# Exploring a nanobody's interface with a zinc-finger protein

The target is a transcription factor zinc-finger domain-containing protein from Actinomycetes.

Target sequence: MECPRCHQAALEKVQVTRFAIKIVKCPECDAIWPLDGVVGPLNFVQFQLFLDLLGESEMESPYEELGPL

Starting nanobody, numbered sequentially along the chain: EVQLQASGGGLVQPGGSLRLSCAASGITSNKYAISWYRQAPGKQREVVATIFSNGPLFYQDSVEGRFTISRDMAKNTVYLQMNSLKPEDTAVYFCNARIYDPGIYDYWGQGTQVTVSS

Predicted structure:
């Protein structure tokens, strides 16, 4: 699925290391969505803001890729 | 001034349910998140669930499928519906508002105790 925000990359599933949270992420613009939610151009969250909320902002590898959406 | 008031904690048996409420006032930004955090004795405070002002909902793995965060815009209240409660959910639960534009500011409510015990 193409990123609805930036239109520059295919979306991927990732697992954020802290609390094993599964999300949808654009590798180009770093927009994220809940894995089980609607993916749209206006309902994204910036990945760095999400990591800061979790306290993960200084981890070297805060997530792992789980494959294409 | 942003003020958060959490309520709804109590003592329940394993498998029971509780609904927590976070009444929020004074938020003037449309770029914010409301989160529930919890802290058990001797453990670090951890995020449980988050709702972003533009709609997205996130849950930590251990509560996904059991807990539901929701928002009543008319009452300026965020809820945490906790179902299928387990002893490991025992903690003080806190409501947090993070405003992330134009700066980053955190506001915390007082905690409410949730105890799951037979």
């Amino acid at each position: 699925m193409e990123c609805p925000r930036c239109h520059q990359a295919a979306l991927e599933k990732v697992q954020v290391t802290r609390f094993a949270i599964k999300i949808v992420k654009c590798p180009e613009c770093d927009a994220i969505w809940p894995l089980d939610g609607v993916v749209g151009p206006l309902n994204f969250v910036q990945f760095q803001l999400f990591l800061d909320l979790l306290g993960e902002s200084e981890m070297e590898s805060p997530y792992e890729e789980l494959g294409p959406l | 001034e942003v003020q958060l008031q959490a309520s709804g904690g109590g003592l329940v048996q394993p498998g029971g349910s509780l609904r927590l409420s976070c009444a929020a006032s004074g938020i003037t930004s449309n770029k914010y998140a409301i989160s529930w955090y919890r802290q058990a004795p001797g453990k670090q405070r951890e995020v449980v669930a988050t709702i972003f002002s533009n709609g997205p909902l996130f849950y930590q793995d251990s509560v996904e499928g059991r807990f539901t965060i929701s928002r009543d815009m008319a009452k300026n209240t965020v809820y945490l519906q906790m179902n299928s409660l387990k002893p490991e959910d025992t903690a003080v639960y806190f409501c947090n508002a993070r405003i992330y534009d134009p700066g980053i500011y955190d506001y915390w409510g007082q905690g409410t105790q949730v105890t799951v015990s037979s």

However plausible, the structures and binding effects described here are computed, not measured.

## Trial 1: A33I and F58M

The binder's Ala33, in CDR1, grazes target Leu53, while its Phe58, in CDR2, nestles among target Ile23, Ile32, Trp33, Pro34, Val45 and Phe50. What happens with isoleucine and methionine in their places?

The variant is a far poorer predicted binder than the start, with no reliable pose. Flexible methionine may fill this hydrophobic patch less well than a ring, though either change could be responsible.

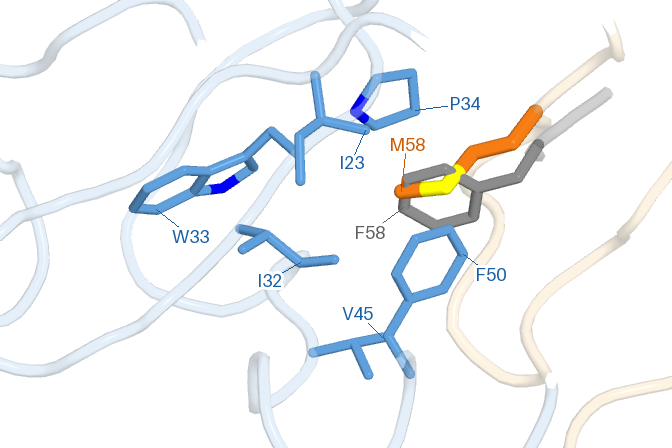
F58M near target Ile23, Trp33 and Phe50, with the old side chain gray, the new orange and target residues blue. Here and below, any dashes link polar atoms that lie close in one sampled model; the discussion ignores those that don't recur across predictions.

## Trial 2: F58Y and Y100M

What if binder Phe58 meets that patch as tyrosine, while CDR3's Tyr100, resting on target Leu49, becomes methionine?

By the model, binding is much less likely, and the nanobody's placement is uncertain. Burying a hydroxyl among nonpolar groups may be costly, but its effect cannot be separated from Y100M.

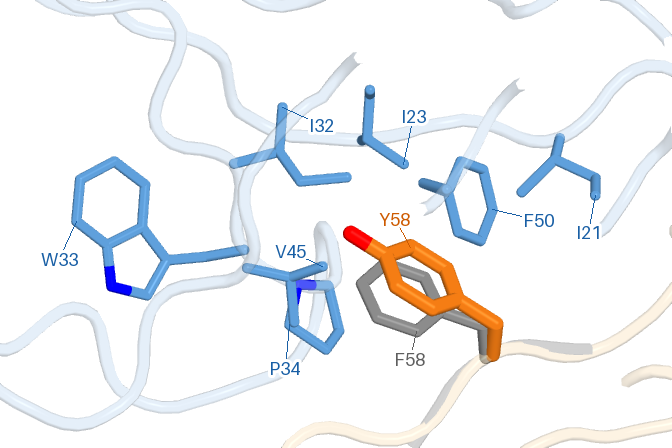
F58Y, overlaid on the earlier pose, among target Ile21, Ile23, Trp33 and Phe50.

## Trial 3: F58L and Y100P

How does the binder fare with leucine replacing Phe58 in the patch and proline replacing Tyr100 beside target Leu49?

The pair is predicted to diminish binding sharply. No dependable pose emerges. Proline could distort CDR3, although the repeated losses suggest that position 58 prefers phenylalanine's shape and chemistry.

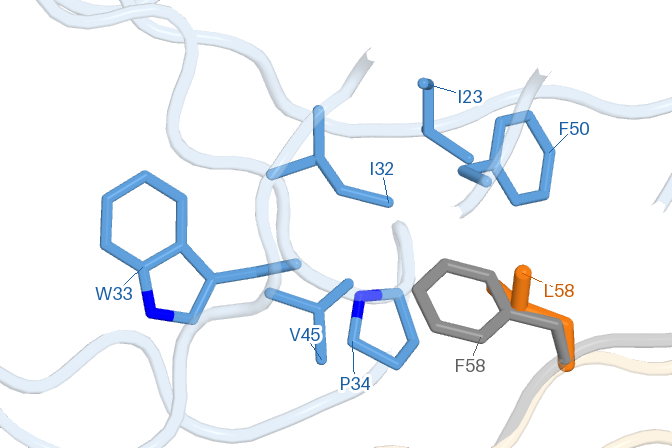
F58L beside target Ile32, Trp33, Val45 and Phe50.

## Trial 4: F52I

The binder's Phe52, in CDR2, lies against target Val45 and Phe50. What follows from trading its ring for isoleucine?

This is a better predicted binder and becomes the incumbent, the design that subsequent changes build on. Ile52 touches target Val45 and Leu53. The binder's Ala33, Thr50 and Phe58 gain packing against target Leu53, Leu54 and Ile21, respectively. Its framework gives up some contacts, including Tyr37's hydrogen bond to the target's Leu53 backbone. The smaller side chain may let the CDRs settle closer.

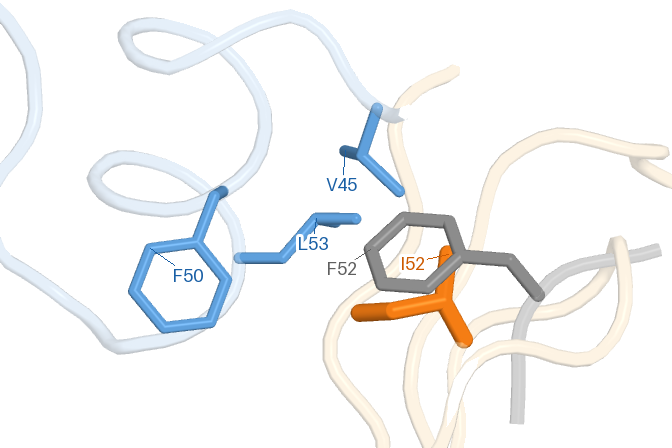
F52I with target Val45, Phe50 and Leu53.

## Trial 5: P56V

CDR2's Pro56 sits against target Pro34 and Val45. How does similarly sized valine compare?

Predicted binding falls far below the incumbent's, leaving no trustworthy pose. Valine's branching next to the backbone may suit this loop poorly.

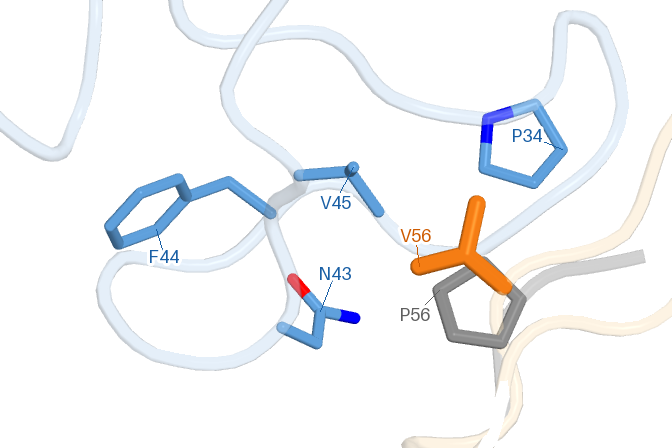
P56V, overlaid on the earlier pose, near target Pro34 and Val45.

## Trial 6: L57A, R98L and I104V

CDR2's Leu57 brushes target Pro34. In CDR3, Arg98 lies along target Leu53, Leu54 and Gly55, and Ile104 meets target Asp52. What comes of shortening all three?

The result is a much poorer predicted binder, which the model cannot place with confidence. Losing arginine's reach and polar tip is one possible cause, but no change is isolated.

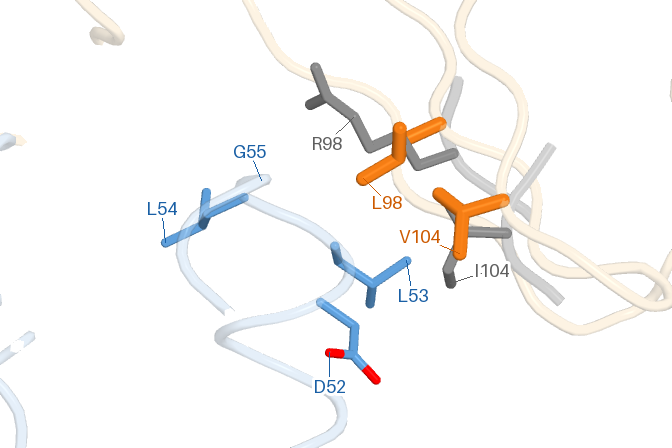
R98L and I104V beside target Asp52, Leu53, Leu54 and Gly55.

## Trial 7: L57K, Y100K and I104V

Suppose lysines replace binder Leu57, near target Pro34, and binder Tyr100, on target Leu49, while I104V recurs beside target Asp52. Which way does the prediction move?

Together they are predicted to boost binding, and all three enter the incumbent. Binder Lys100 keeps the Leu49 contact and forms a salt bridge with target Asp52, while the binder's Lys57 and Val104 make only glancing contact. The charge pair is a plausible explanation, though the credit belongs to the set.

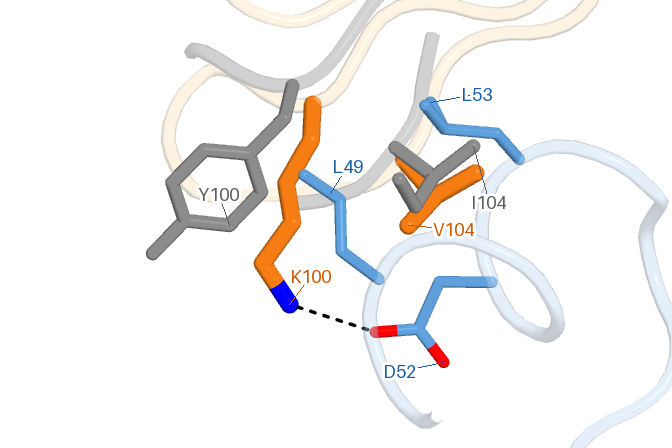
Y100K and I104V with target Leu49, Asp52 and Leu53.

## Trial 8: Y32D and A33V

In CDR1, Tyr32 skims target Leu53 and Ala33 presses against it. What do aspartate and valine do here?

By the model, this variant is far less likely to bind. It adopts a different pose, with binder Val33 on target Phe19 and binder Asp32 lacking a steady partner. Extra bulk at 33 or the new charge may disfavor the earlier fit.

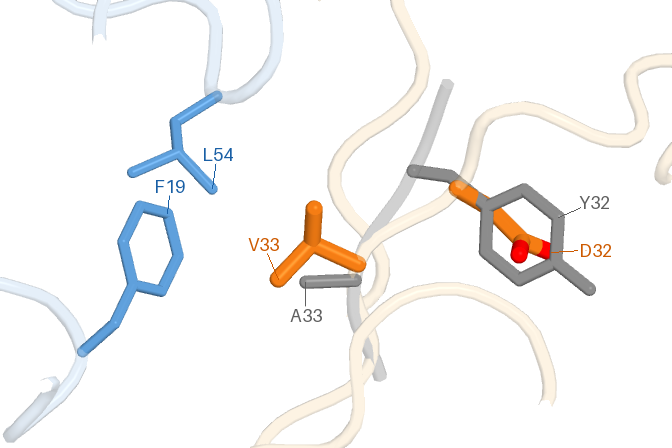
A33V and Y32D with target Phe19 and Leu54, the old binder overlaid on the new pose.

## Trial 9: I52L, P56F and R98V

Binder Ile52 contacts target Val45 and Leu53, and binder Pro56 contacts target Pro34 and Val45. CDR3's Arg98 now hydrogen-bonds to the target's Leu54 backbone. What if they become leucine, phenylalanine and valine?

Predicted binding is about the same, so the incumbent stays. Binder Phe56 extends its packing to target Trp33, Asn43 and Phe44. Meanwhile, binder Leu52 loses target Leu53, and the hydrogen bonds from binder positions 54 and 98 disappear. Gains may offset losses; in this combination, neither Pro56 nor Arg98 is indispensable.

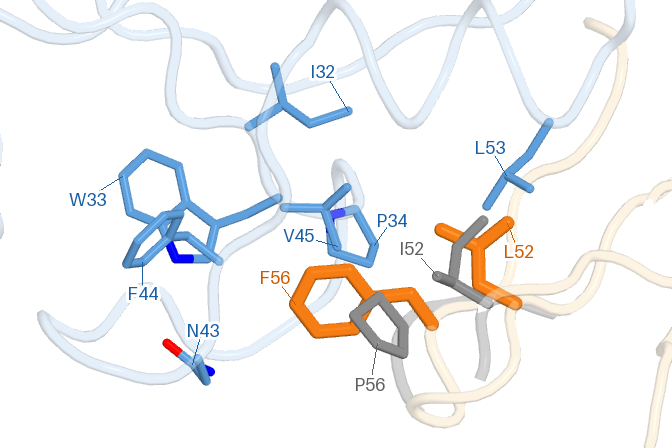
P56F and I52L near target Trp33, Pro34, Phe44, Val45 and Leu53.

## Trial 10: Y32F and A33Y

What happens if binder Tyr32, at the edge of target Leu53, loses its hydroxyl, while binder Ala33, against that leucine, grows into tyrosine?

A far poorer predicted binder results, with no convincing pose. Every enlargement of Ala33 has accompanied a large loss, suggesting limited room, although each comes with another change.

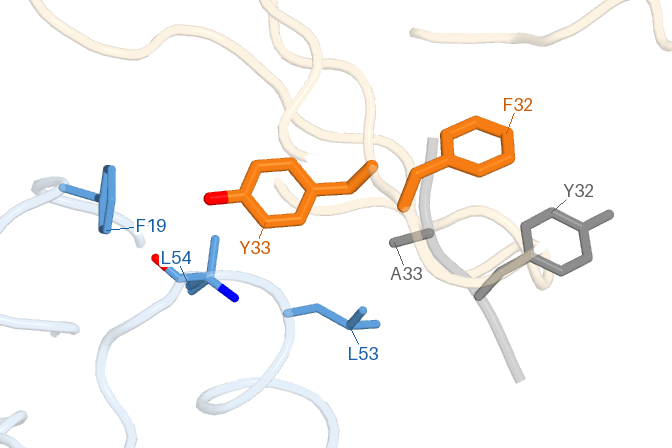
A33Y and Y32F near target Phe19, Leu53 and Leu54.

## Trial 11: T50K

CDR2's Thr50 rests against target Leu54. How does a long, charged lysine fare there?

It is predicted to diminish binding greatly. Binder Lys50 still touches Leu54 and adds a hydrogen bond to the target's Leu53 backbone, so its contacts alone do not explain the loss. Removing water from a charge beside leucines may cost more than the bond repays.

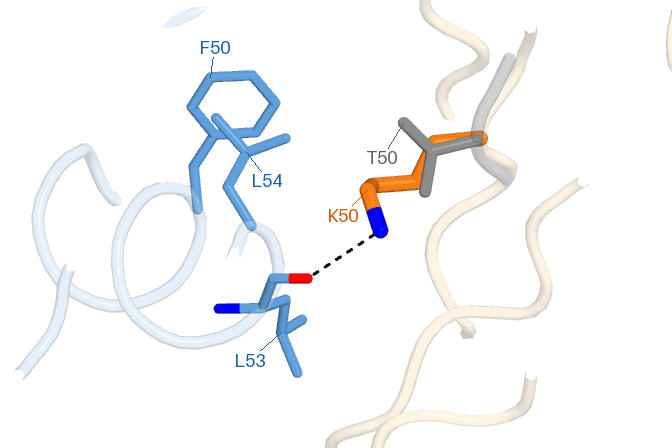
T50K beside target Phe50, Leu53 and Leu54.

## Trial 12: R98D

Binder Arg98 touches target Leu53 and Gly55 and bonds to the target's Leu54 backbone, at the end of a helix. What does reversing its charge do?

Binding becomes much less likely, by the model. Asp98 retains only the Leu53 contact, and the binder's Thr50 and Ile52 lose their packing on the helix. Nearby backbone carbonyls and target Asp52 probably make a negative charge unwelcome.

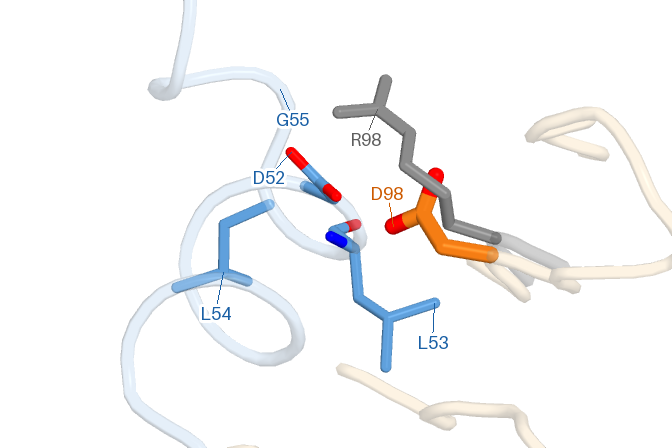
R98D with target Asp52, Leu53, Leu54 and Gly55.

## Trial 13: K57A and R98N

What about neutral asparagine for binder Arg98 at that helix end, plus alanine for binder Lys57, which hardly reaches target Pro34?

This is a poorer predicted binder. Asn98 touches target Leu53 and bonds to its backbone, but misses target Leu54 and Gly55. Shorter reach may be the cause, though K57A could contribute.

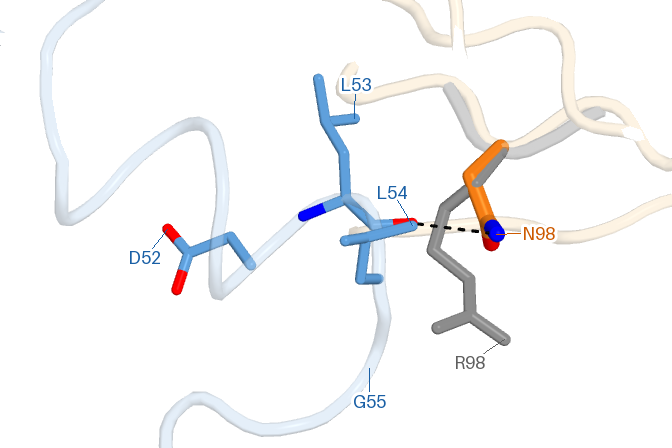
R98N near target Asp52, Leu53, Leu54 and Gly55.

## Trial 14: Y59S

CDR2's Tyr59 lightly contacts target Ala20, Ile21 and Lys22. Does shrinking it to serine matter?

The model finds binding about equally likely, and the incumbent keeps tyrosine. Ser59 still grazes target Ala20 and Ile21, suggesting that the ring adds little to the interface.

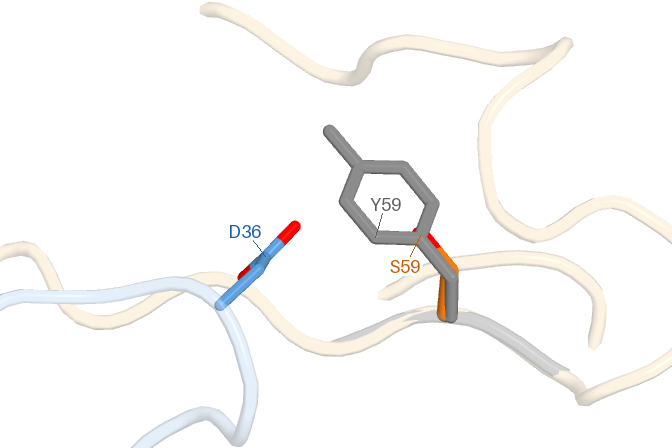
Y59S with target Asp36.

## Trial 15: I99V and G103R

In CDR3, Ile99 just brushes target Leu53, and Gly103 has no consistent target partner. What is the effect of valine and arginine there?

The pair is predicted to boost binding and joins the incumbent. Neither new residue gains a contact, but binder Arg98 adds packing on target Leu54, while binder Lys100 leaves target Leu49. Direct contacts explain little; a shift in loop shape or longer-range attraction to the acidic target might help.

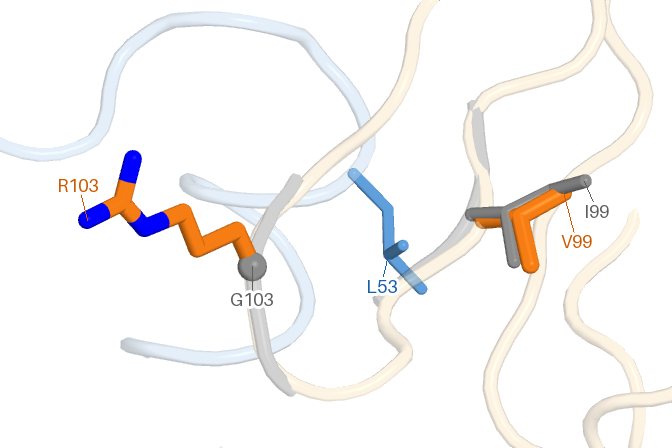
I99V and G103R with target Leu53.

## Trial 16: R98N

Binder Arg98 now spans target Leu53, Leu54 and Gly55, keeping its hydrogen bond. How does asparagine do as the only change?

The variant is less likely to bind, by the model. Asn98 again touches and bonds to target Leu53 alone. With the change isolated, arginine's reach and charge look useful at this helix end.

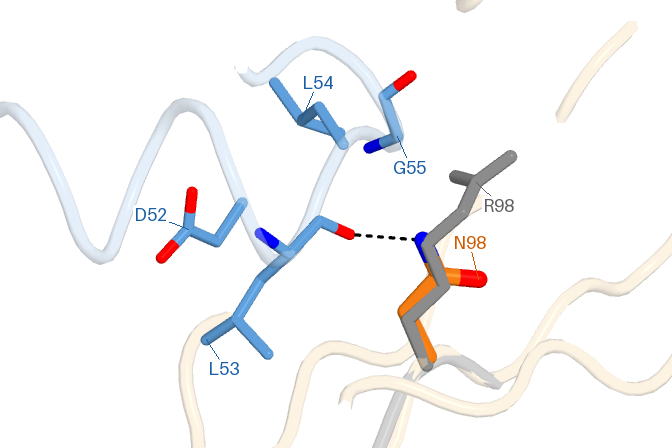
R98N beside target Leu53, Leu54 and Gly55.

## The resulting design and what the target favors

The best design comes from trial 15 and carries F52I, L57K, I99V, Y100K, G103R and I104V. It is a far better predicted binder than the start, with a confidently modelled interface.

Final sequence: EVQLQASGGGLVQPGGSLRLSCAASGITSNKYAISWYRQAPGKQREVVATIISNGPKFYQDSVEGRFTISRDMAKNTVYLQMNSLKPEDTAVYFCNARVKDPRVYDYWGQGTQVTVSS

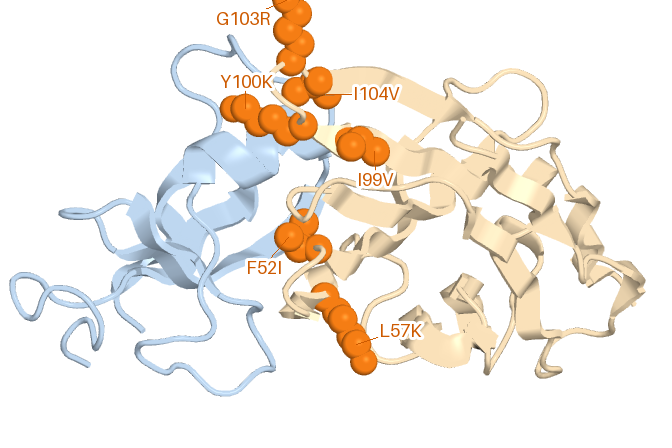
The final complex, with the target pale blue, the binder pale orange and side chains that differ from the start as orange spheres.

The predictions favor a hydrophobic center in CDR2, with Phe58 in the patch around target Trp33 and Phe50, and Ile52 bridging target Val45 and Leu53. Binder position 56 suits proline, with phenylalanine tolerated in one combination. Against the target's helix leucines, the binder's small, uncharged Ala33 and Thr50 are preferred.

Around this center, they favor long, positive side chains in CDR3: Arg98 at the target's Leu54 backbone and Lys100 paired with target Asp52. Binder Asn54 bonds to the target's Phe44 backbone, and binder Asp61 engages target Gln15, Ala20 and Lys22, though no trial tests either position.

The predictions argue against lysine at binder position 50, valine at 56, and aspartate or, less severely, asparagine at 98. Replacing the binder's Phe58 or enlarging its Ala33 also looks unfavorable, although that evidence comes only from combined changes.